# Reading a Minibinder Interface on 3-Dehydroquinate Dehydratase

Target, 3-dehydroquinate dehydratase from Caulobacter sp. (possibly one domain of it): MVKPIHVLSGPNLNLLGTREPEIYGKDTLDDVRARCKARAAVRGLSVVFRQSNHEGALIDWVQEARTEACALVINPAGYGHTSIALLDALKTLNIPVIECHLSNPAAREDFRRHTYVSLAATGIVSGFGAASYELAIEAAAGLVGAN

Starting minibinder, 71 residues: REETIFEQAIQRFAEQFSKAKSKEERIKLKEKAAEQFKRMLEKEEFDDKEDIKYAKIFQETLKEELKKLKQ

Predicted starting complex, target first:
Amino acid sequence: MVKPIHVLSGPNLNLLGTREPEIYGKDTLDDVRARCKARAAVRGLSVVFRQSNHEGALIDWVQEARTEACALVINPAGYGHTSIALLDALKTLNIPVIECHLSNPAAREDFRRHTYVSLAATGIVSGFGAASYELAIEAAAGLVGAN
Amino acid sequence: REETIFEQAIQRFAEQFSKAKSKEERIKLKEKAAEQFKRMLEKEEFDDKEDIKYAKIFQETLKEELKKLKQ
């Protein structure tokens, strides 16, 4: 049985669709979940989709992915810029790690250009709104050899 | 939260597709799924209306993949 892709979303992403739609788009997090599941299914993969505002929860889920996921897609939100602990957890993984963002951090404030998560990521997809997640799913599927 | 009718259907497709052992089996599964979702859309068999737009995207994706596989 092929392990699922795990998709983790960090703080405040539960408000997606109502907050700053000019930047993040109109899709809700439930919309993103459905799009991720549909995209992975075309490649024969299932998805575990989780969001938390709590750094520790994200870390625990990264640790779970070590044994339970074939790849990890993570939008770390604010913790990407601040959390060495999340970075250290990601460094323990031996599966592909795709970092994603709804907006392009390089086009925003200077402090958003530098994320610790990128040091552990296999690749990065940013700036396409909800489609960033779908593109990250495609990248993960390709890296694990899915059809 | 609980999976919707749409999510359950695509999960069943993914499971069947992951077990396919040949290109021909994969093509047939995608053709069957495309017809299944076409009928679901025509009959609006959804417990969450937001899934209608995703079912349309999923069906379109299957059709594009089928075109590539038949080239």

The target is an enzyme of the shikimate pathway. The site is one face of a target helix running from Asp30 to Arg43, together with nearby loop residues: Met1 and Val2, Gly44 to Ser46, and Gly145 to Asn147. Asp30 and Asp31 make one end of the helix acidic. Arg33, Arg35, Lys37, Arg39 and Arg43 add positive charge, while Ala34, Ala38, Ala41 and Val42 offer small, nonpolar ground.

The binder meets this site with three helices. In the starting design, binder Phe13, Phe17, Phe58 and Thr61 pack against the target, and binder Lys53 forms a salt bridge with target Asp31. Two binder residues sit near like charge: Arg1 by target Arg33, and Glu50 by target Asp31.

All structures and binding effects here are computed, and only experiments could confirm them.

Each candidate is compared with the reference, the best design so far. At first, that is the starting design.

## 1. Candidate R1V/D51I

Q: Arg1 lies in the binder's leading loop and Asp51 in its helix 3. If they become Val and Ile, does predicted binding improve?

A: No, this candidate is predicted to bind much more weakly, so the reference stays. Arg1 sat near the like charge of target Arg33, and Asp51 had no steady target contact. The model gives no trustworthy placement for the new side chains, so the contacts do not explain the size of the drop.

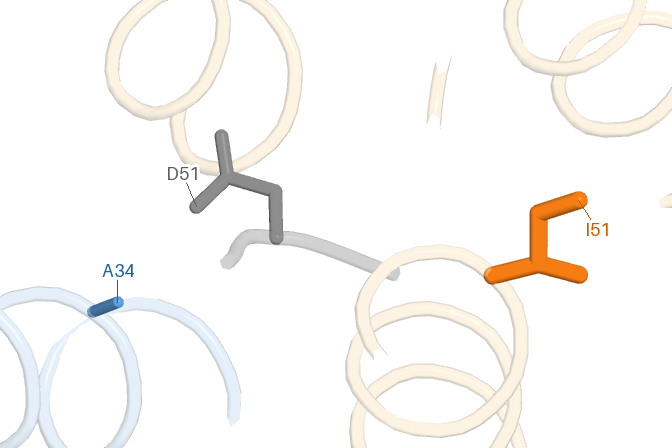
D51I, with the variant laid onto the earlier design's pose, near target Ala34; the old side chain is gray, the new one orange and the target's residues blue. These views use one predicted model apiece and draw its polar contacts as dashes; the text follows the consensus of the predictions, so the two can differ.

## 2. Candidate Y54A/T61L

Q: Both positions are on binder helix 3. What happens when Tyr54 shrinks to Ala and Thr61 becomes Leu?

A: The pair is predicted to bind more tightly and becomes the reference. Tyr54 gives up a hydrogen bond to target Asp31, though Ala54 still packs on target Ala34. Thr61 touched only target Val42, whereas Leu61 also reaches Ala38 and Arg39. The whole binder resettles, and its Lys30 now hydrogen-bonds to the backbone of target Asn147. The larger, nonpolar Leu probably suits this surface, but the two mutations cannot be separated.

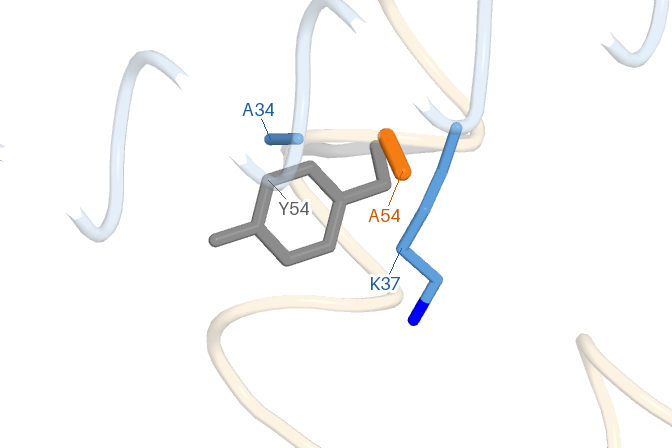
Y54A, with the old binder laid onto the new pose, beside target Ala34 and Lys37.

## 3. Candidate D51Y/E65D

Q: In the new reference, what follows if helix 3 carries Tyr at position 51 and Asp at position 65?

A: Binding is predicted to be far weaker, and the reference is kept. After the shift in pose, Asp51 forms a salt bridge with target Lys37, and Glu65 packs on target Val42. Neither replacement can be placed with confidence. Tyr carries no negative charge to pair with Lys37, which may contribute, but the share of each mutation is unknown.

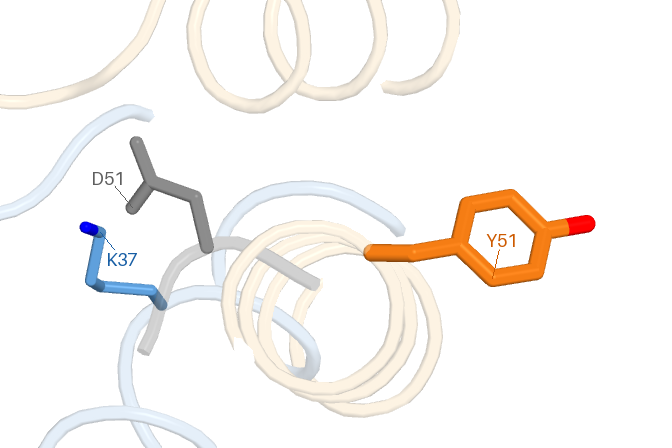
D51Y, with the variant laid onto the earlier design's pose, near target Lys37.

## 4. Candidate F17R/E50V

Q: Phe17 is on helix 1 and Glu50 on helix 3. How does the design respond to Arg at 17 and Val at 50?

A: It is predicted to bind much more tightly, and both mutations are carried forward. Phe17 packed on target Arg43, Gly44 and Asn147. Arg17 keeps Arg43 and Asn147 and adds hydrogen bonds to the backbone of target Val42, Arg43 and Asn147. Glu50 sat near the like charge of target Asp30, while Val50 packs on Asp30, Arg33 and Ala34. Removing that negative charge is a plausible help, though the gain belongs to the pair.

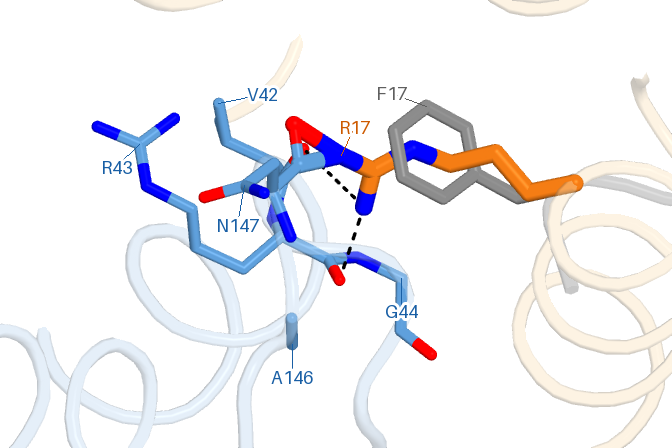
F17R, with target Val42, Arg43, Gly44, Ala146 and Asn147.

## 5. Candidate I10M/L61Q

Q: Ile10 on helix 1 becomes Met, and Leu61 on helix 3 becomes Gln. Tighter or weaker?

A: Weaker, according to the prediction, so neither mutation is kept. Ile10 packed on target Ala41 and Ser46; Met10 keeps Ala41 but trades Ser46 for Gly44. Leu61 packed firmly on target Ala38, Arg39 and Val42, which Gln61 only grazes. Polar Gln is probably a poorer match for the nonpolar part of this patch, but the candidate does not isolate it.

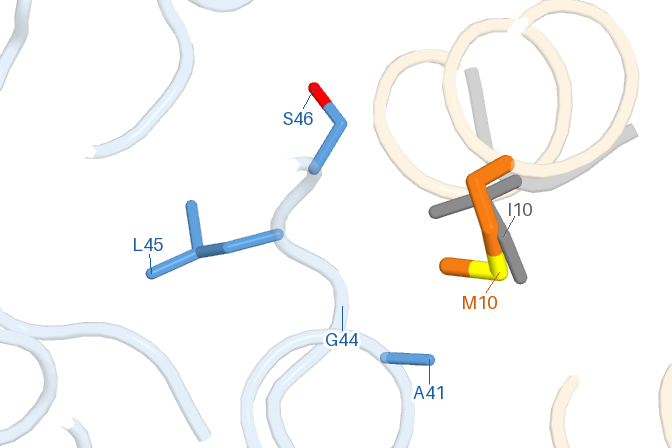
I10M, with target Ala41, Gly44, Leu45 and Ser46.

## 6. Candidate I10H/F58M

Q: Does His at position 10 on helix 1, combined with Met at position 58 on helix 3, do any better?

A: This candidate is also predicted to bind more weakly, leaving the reference unchanged. His10 actually gains contacts, packing on target Ala41, Gly44, Leu45 and Ser46 and hydrogen-bonding to the backbone of Leu45. Met58 keeps target Ala38 and Ala41 but loses Val42, which Phe58 had touched. Binder Phe13 and Ala14 also lose contacts, with target Gly44 and Val2. Perhaps polar His fits this largely nonpolar setting poorly; the contacts alone do not settle it.

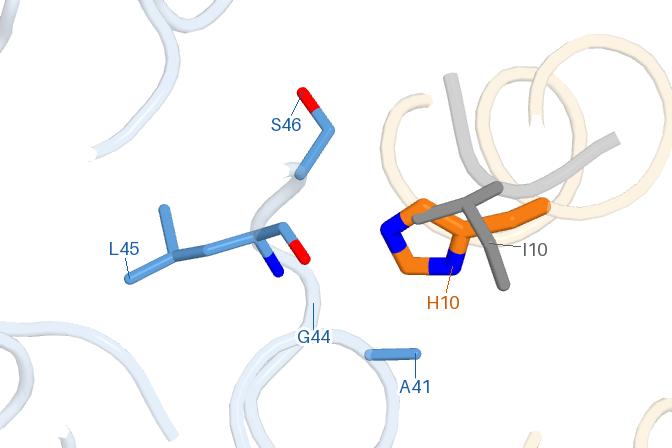
I10H, with target Ala41, Gly44, Leu45 and Ser46.

## 7. Candidate Q11R/F58L

Q: What if helix 1 takes Arg at position 11 while Phe58 on helix 3 becomes Leu?

A: Predicted binding is tighter, and this candidate becomes the reference. Arg11 still packs on target Met1 but loses Gln11's hydrogen bond to the backbone of Val2. Leu58 holds the same three target residues as Phe58: Ala38, Ala41 and Val42. Elsewhere, binder Arg26 and Lys30 gain hydrogen bonds to target Asn147, Lys30 to its backbone. Those polar contacts may account for the gain, but neither mutation can be credited alone.

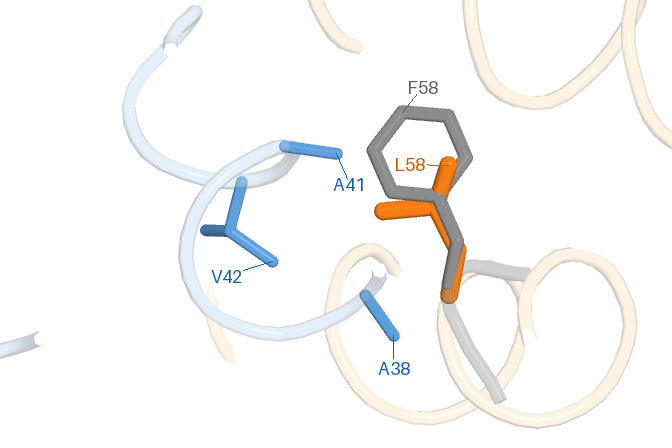
F58L, with target Ala38, Ala41 and Val42.

## 8. Candidate K53V

Q: Lys53 is on helix 3. Can a nonpolar Val take its place?

A: The prediction says no: binding becomes much weaker, and Lys53 stays. Lys53 forms a salt bridge with target Asp31 and packs on target Ala34. Val53 retains only the packing. As this is a single mutation, the loss points to position 53, most likely because Val has no positive charge to offer Asp31.

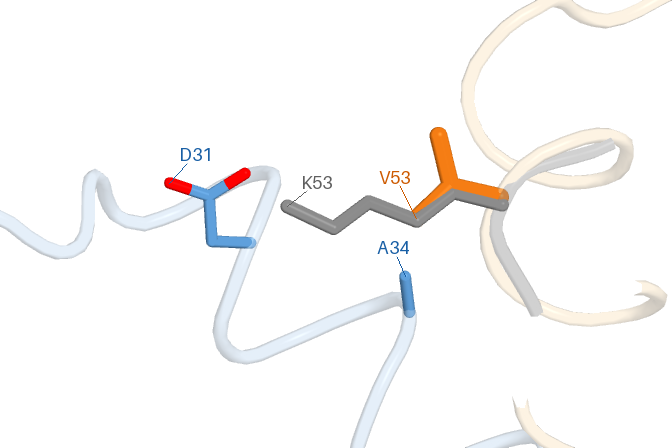
K53V, with target Asp31 and Ala34.

## 9. Candidate R17M/L61I

Q: Helix 1 now gets Met at position 17, and helix 3 gets Ile at position 61. Where does that leave binding?

A: Far weaker, by prediction, and the reference holds. Arg17 made hydrogen bonds to target Asn147 and to the backbone of Arg43, and it also packed on Ala146. Met17 merely brushes Asn147. Ile61 touches the same target residues as Leu61: Ala38, Arg39 and Val42. The contacts therefore point towards position 17, where uncharged Met cannot replace Arg's polar contacts, although the mutations were not tested apart.

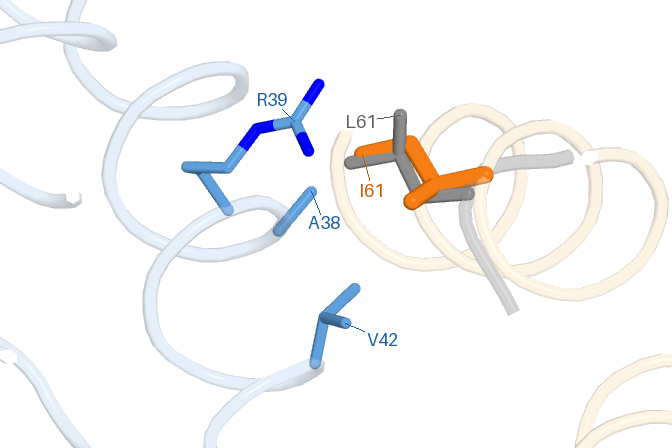
L61I, with target Ala38, Arg39 and Val42.

## 10. Candidate E7S/R17E

Q: Two helix 1 residues change together, Glu7 to Ser and Arg17 to Glu. What is the effect?

A: The candidate is predicted to bind much more weakly and is not carried forward. Glu7 had a salt bridge with target Lys37, and Arg17 had its contacts with target Arg43, Ala146 and Asn147. Neither new side chain holds a steady target contact, and the binder shifts. Uncharged Ser cannot pair with Lys37, which is one likely cost, but the pair hides how much each position matters.

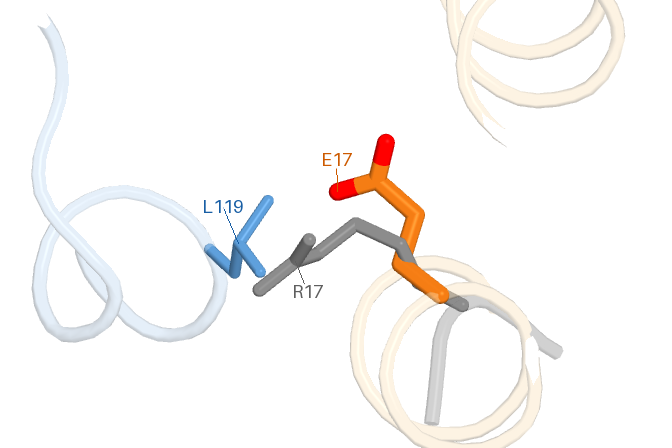
R17E, with the old binder laid onto the new pose, and target Leu119.

## 11. Candidate E7A

Q: Now Glu7 changes alone, to Ala. Is the design still predicted to hold as well?

A: It is not; binding is predicted to be much weaker, and Glu7 remains. The salt bridge with target Lys37 disappears, as does the packing of binder Phe6 on that same residue. Binder Arg26 also lets go of target Asn147. Losing the negative charge opposite Lys37 is the simplest explanation, and here no second mutation clouds it.

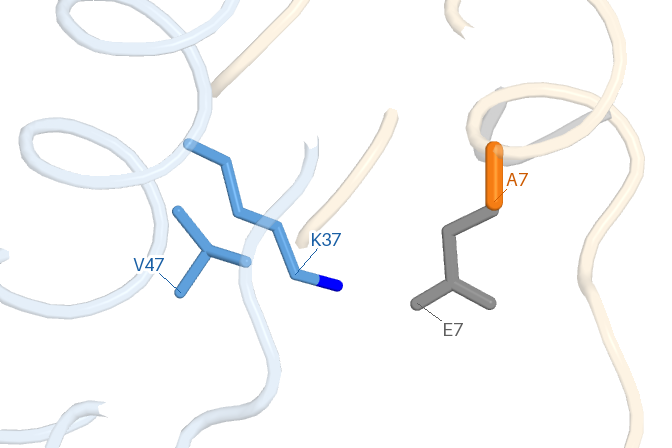
E7A, with target Lys37 and Val47.

## 12. Candidate K53I/L61M

Q: On helix 3, Lys53 becomes Ile and Leu61 becomes Met. How does this pair fare?

A: Predicted binding falls sharply, so the reference stands. Ile53 packs on target Ala34, as Lys53 did, but the salt bridge with target Asp31 is gone. Met61 keeps all of Leu61's contacts. Binder Arg26 loses target Asn147 as well. The missing charge at position 53 probably matters, in line with K53V, while any effect of Met61 remains unresolved.

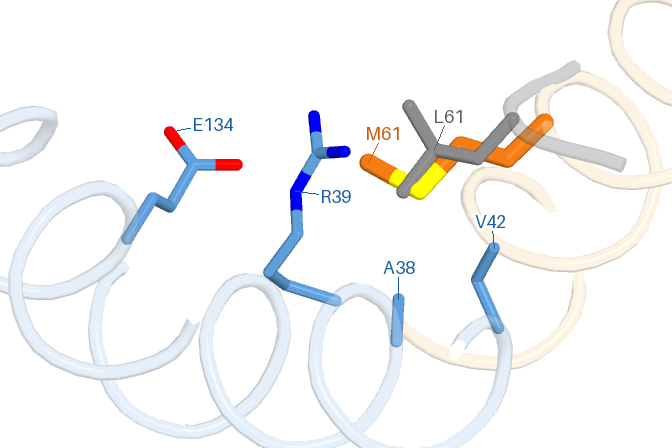
L61M, with target Ala38, Arg39, Val42 and Glu134.

## 13. Candidate F6W

Q: Phe6 on helix 1 packs beside the target helix. Does a larger aromatic, Trp, change the picture?

A: Yes, it is predicted to bind more tightly and becomes the reference. Phe6 packed on target Lys37 alone; Trp6 covers Lys37, Ala38 and Ala41. There is a price, since binder Glu7 no longer forms its salt bridge with Lys37 and Arg17 stops packing on target Arg43. The broader nonpolar contact of the larger ring system probably outweighs those losses.

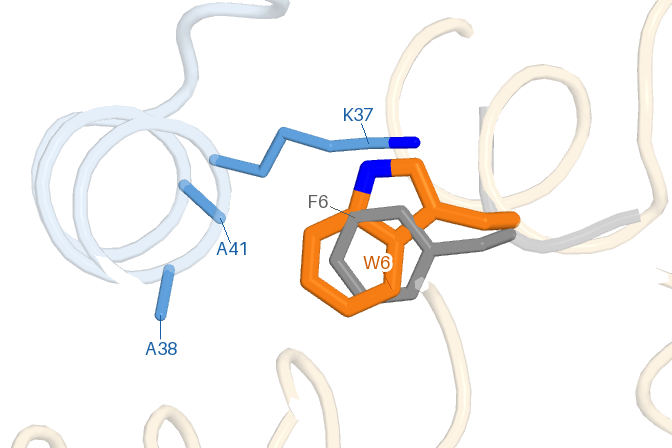
F6W, with target Lys37, Ala38 and Ala41.

## 14. Candidate L58V/L61F

Q: With Trp6 in place, helix 3 receives Val at position 58 and Phe at position 61. Better or worse?

A: Worse: the candidate is predicted to bind more weakly, and both Leu residues stay. Val58 touches only target Ala38, having lost Ala41 and Val42. Phe61 keeps the contacts of Leu61. Binder Phe13 gains target Ala41 and Val42, but Trp6 loses Ala38. Val's smaller side chain may simply cover too little, though Phe61 could also contribute.

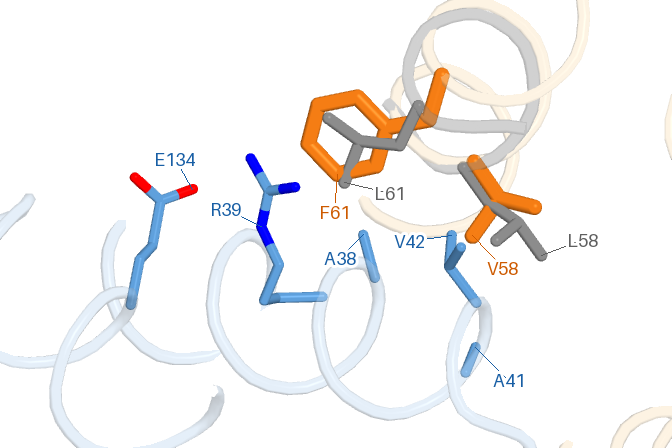
L61F and L58V, with target Ala38, Arg39, Ala41, Val42 and Glu134.

## 15. Candidate A54S

Q: Ala54 on helix 3 becomes Ser, a small change that adds a polar group. What does it do?

A: It is predicted to weaken binding greatly, so Ala54 is retained. Ser54 still packs on target Ala34 and even hydrogen-bonds to the backbone of Ala34 and Ala38. Glu7 also regains its salt bridge with target Lys37. Yet binder Trp6 loses all three of its contacts, with Lys37, Ala38 and Ala41. That lost nonpolar packing is the likeliest reason the new polar contacts do not pay off.

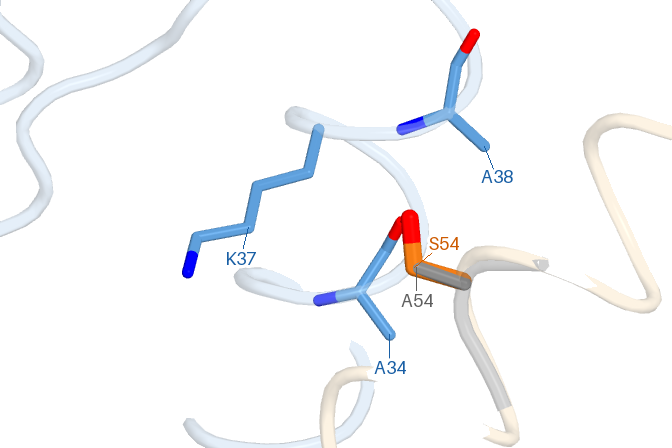
A54S, with target Ala34, Lys37 and Ala38.

## 16. Candidate F13P/E65D

Q: Phe13 on helix 1 becomes Pro, and Glu65 on helix 3 becomes Asp. Can the interface absorb both?

A: Apparently not: binding is predicted to be far weaker, and the reference is unchanged. Phe13 packed on target Gly44, but Pro13 has no steady contact. Glu65 packed on target Val42 and formed a salt bridge with Arg43; Asp65 only skims Val42. Asp has the same charge but is shorter, which may explain the lost salt bridge. How the damage divides between the two positions is unclear.

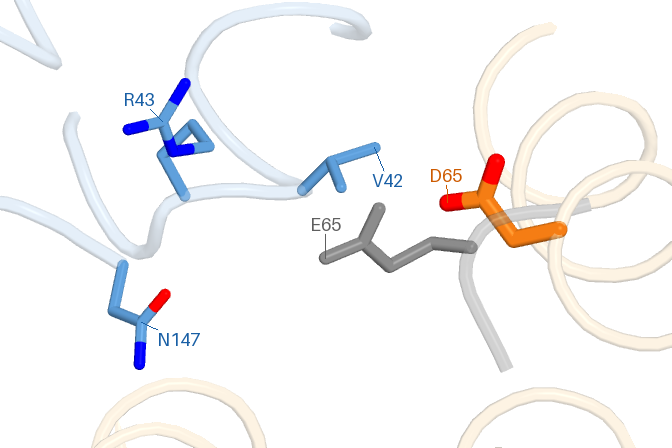
E65D, with target Val42, Arg43 and Asn147.

## 17. Candidate A54F

Q: If Ser does not suit position 54, what about a large aromatic, Phe?

A: This too is predicted to bind much more weakly, and Ala54 stays. Phe54 gains contacts of its own, packing on target Ala34, Lys37 and Ala38. Trp6, however, again loses Lys37, Ala38 and Ala41. Phe is much larger than Ala and probably competes with Trp6 for the same surface.

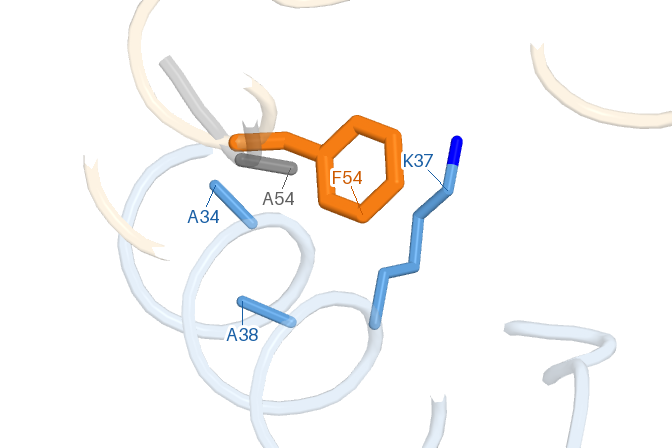
A54F, with target Ala34, Lys37 and Ala38.

## The best design

The best design is the reference set by F6W. Relative to the start it carries F6W, Q11R, F17R, E50V, Y54A, F58L and T61L, and it is predicted to bind far more tightly.

Final minibinder: REETIWEQAIRRFAEQRSKAKSKEERIKLKEKAAEQFKRMLEKEEFDDKVDIKAAKILQELLKEELKKLKQ

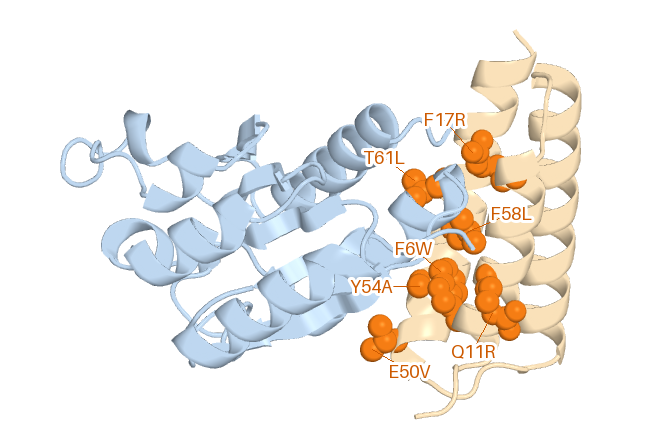
The whole final complex, with the target pale blue, the binder pale orange, and the side chains that differ from the start shown as orange spheres.

## What this target wants from a binder

The predictions favor nonpolar side chains over the middle of the target helix, around Ala38, Ala41 and Val42. Binder position 6 favors a large aromatic, with Trp ahead of Phe. Position 54 favors small, nonpolar Ala: Ser and Phe each failed alone, and both cost Trp6 its contacts. Leu is the best choice seen at 58 and 61, and Ile at 10, but their alternatives were tried only in pairs. At 61, Ile, Met and Phe kept Leu's contacts, so that preference is tentative.

Charge should complement the target. Lys53 opposite target Asp31 is the clearest case, since removing it alone was costly. Near target Asp30, nonpolar Val50 arrived with a large gain, so an acidic residue there looks best avoided. Glu7 mattered when tested alone beside Phe6, yet the Trp6 design improved without its salt bridge, so its role may depend on its neighbor. Asp51 and Glu65 can pair with target Lys37 and Arg43, and every change to them came in a much weaker pair.

At the loop end, a long, polar, positively charged residue seems right for position 17: Arg came in with a large gain, and both pairs that removed it fell sharply. Binder Arg26 and Lys30 also reach target Asn147, though neither was mutated. Phe13 is worth keeping, with Pro a doubtful substitute, while the evidence on positions 1 and 11 is too thin for a rule.

Above all, a new contact is not automatically a gain. His10, Ser54 and Phe54 all added contacts in candidates predicted to bind more weakly, so check what the neighboring side chains lose.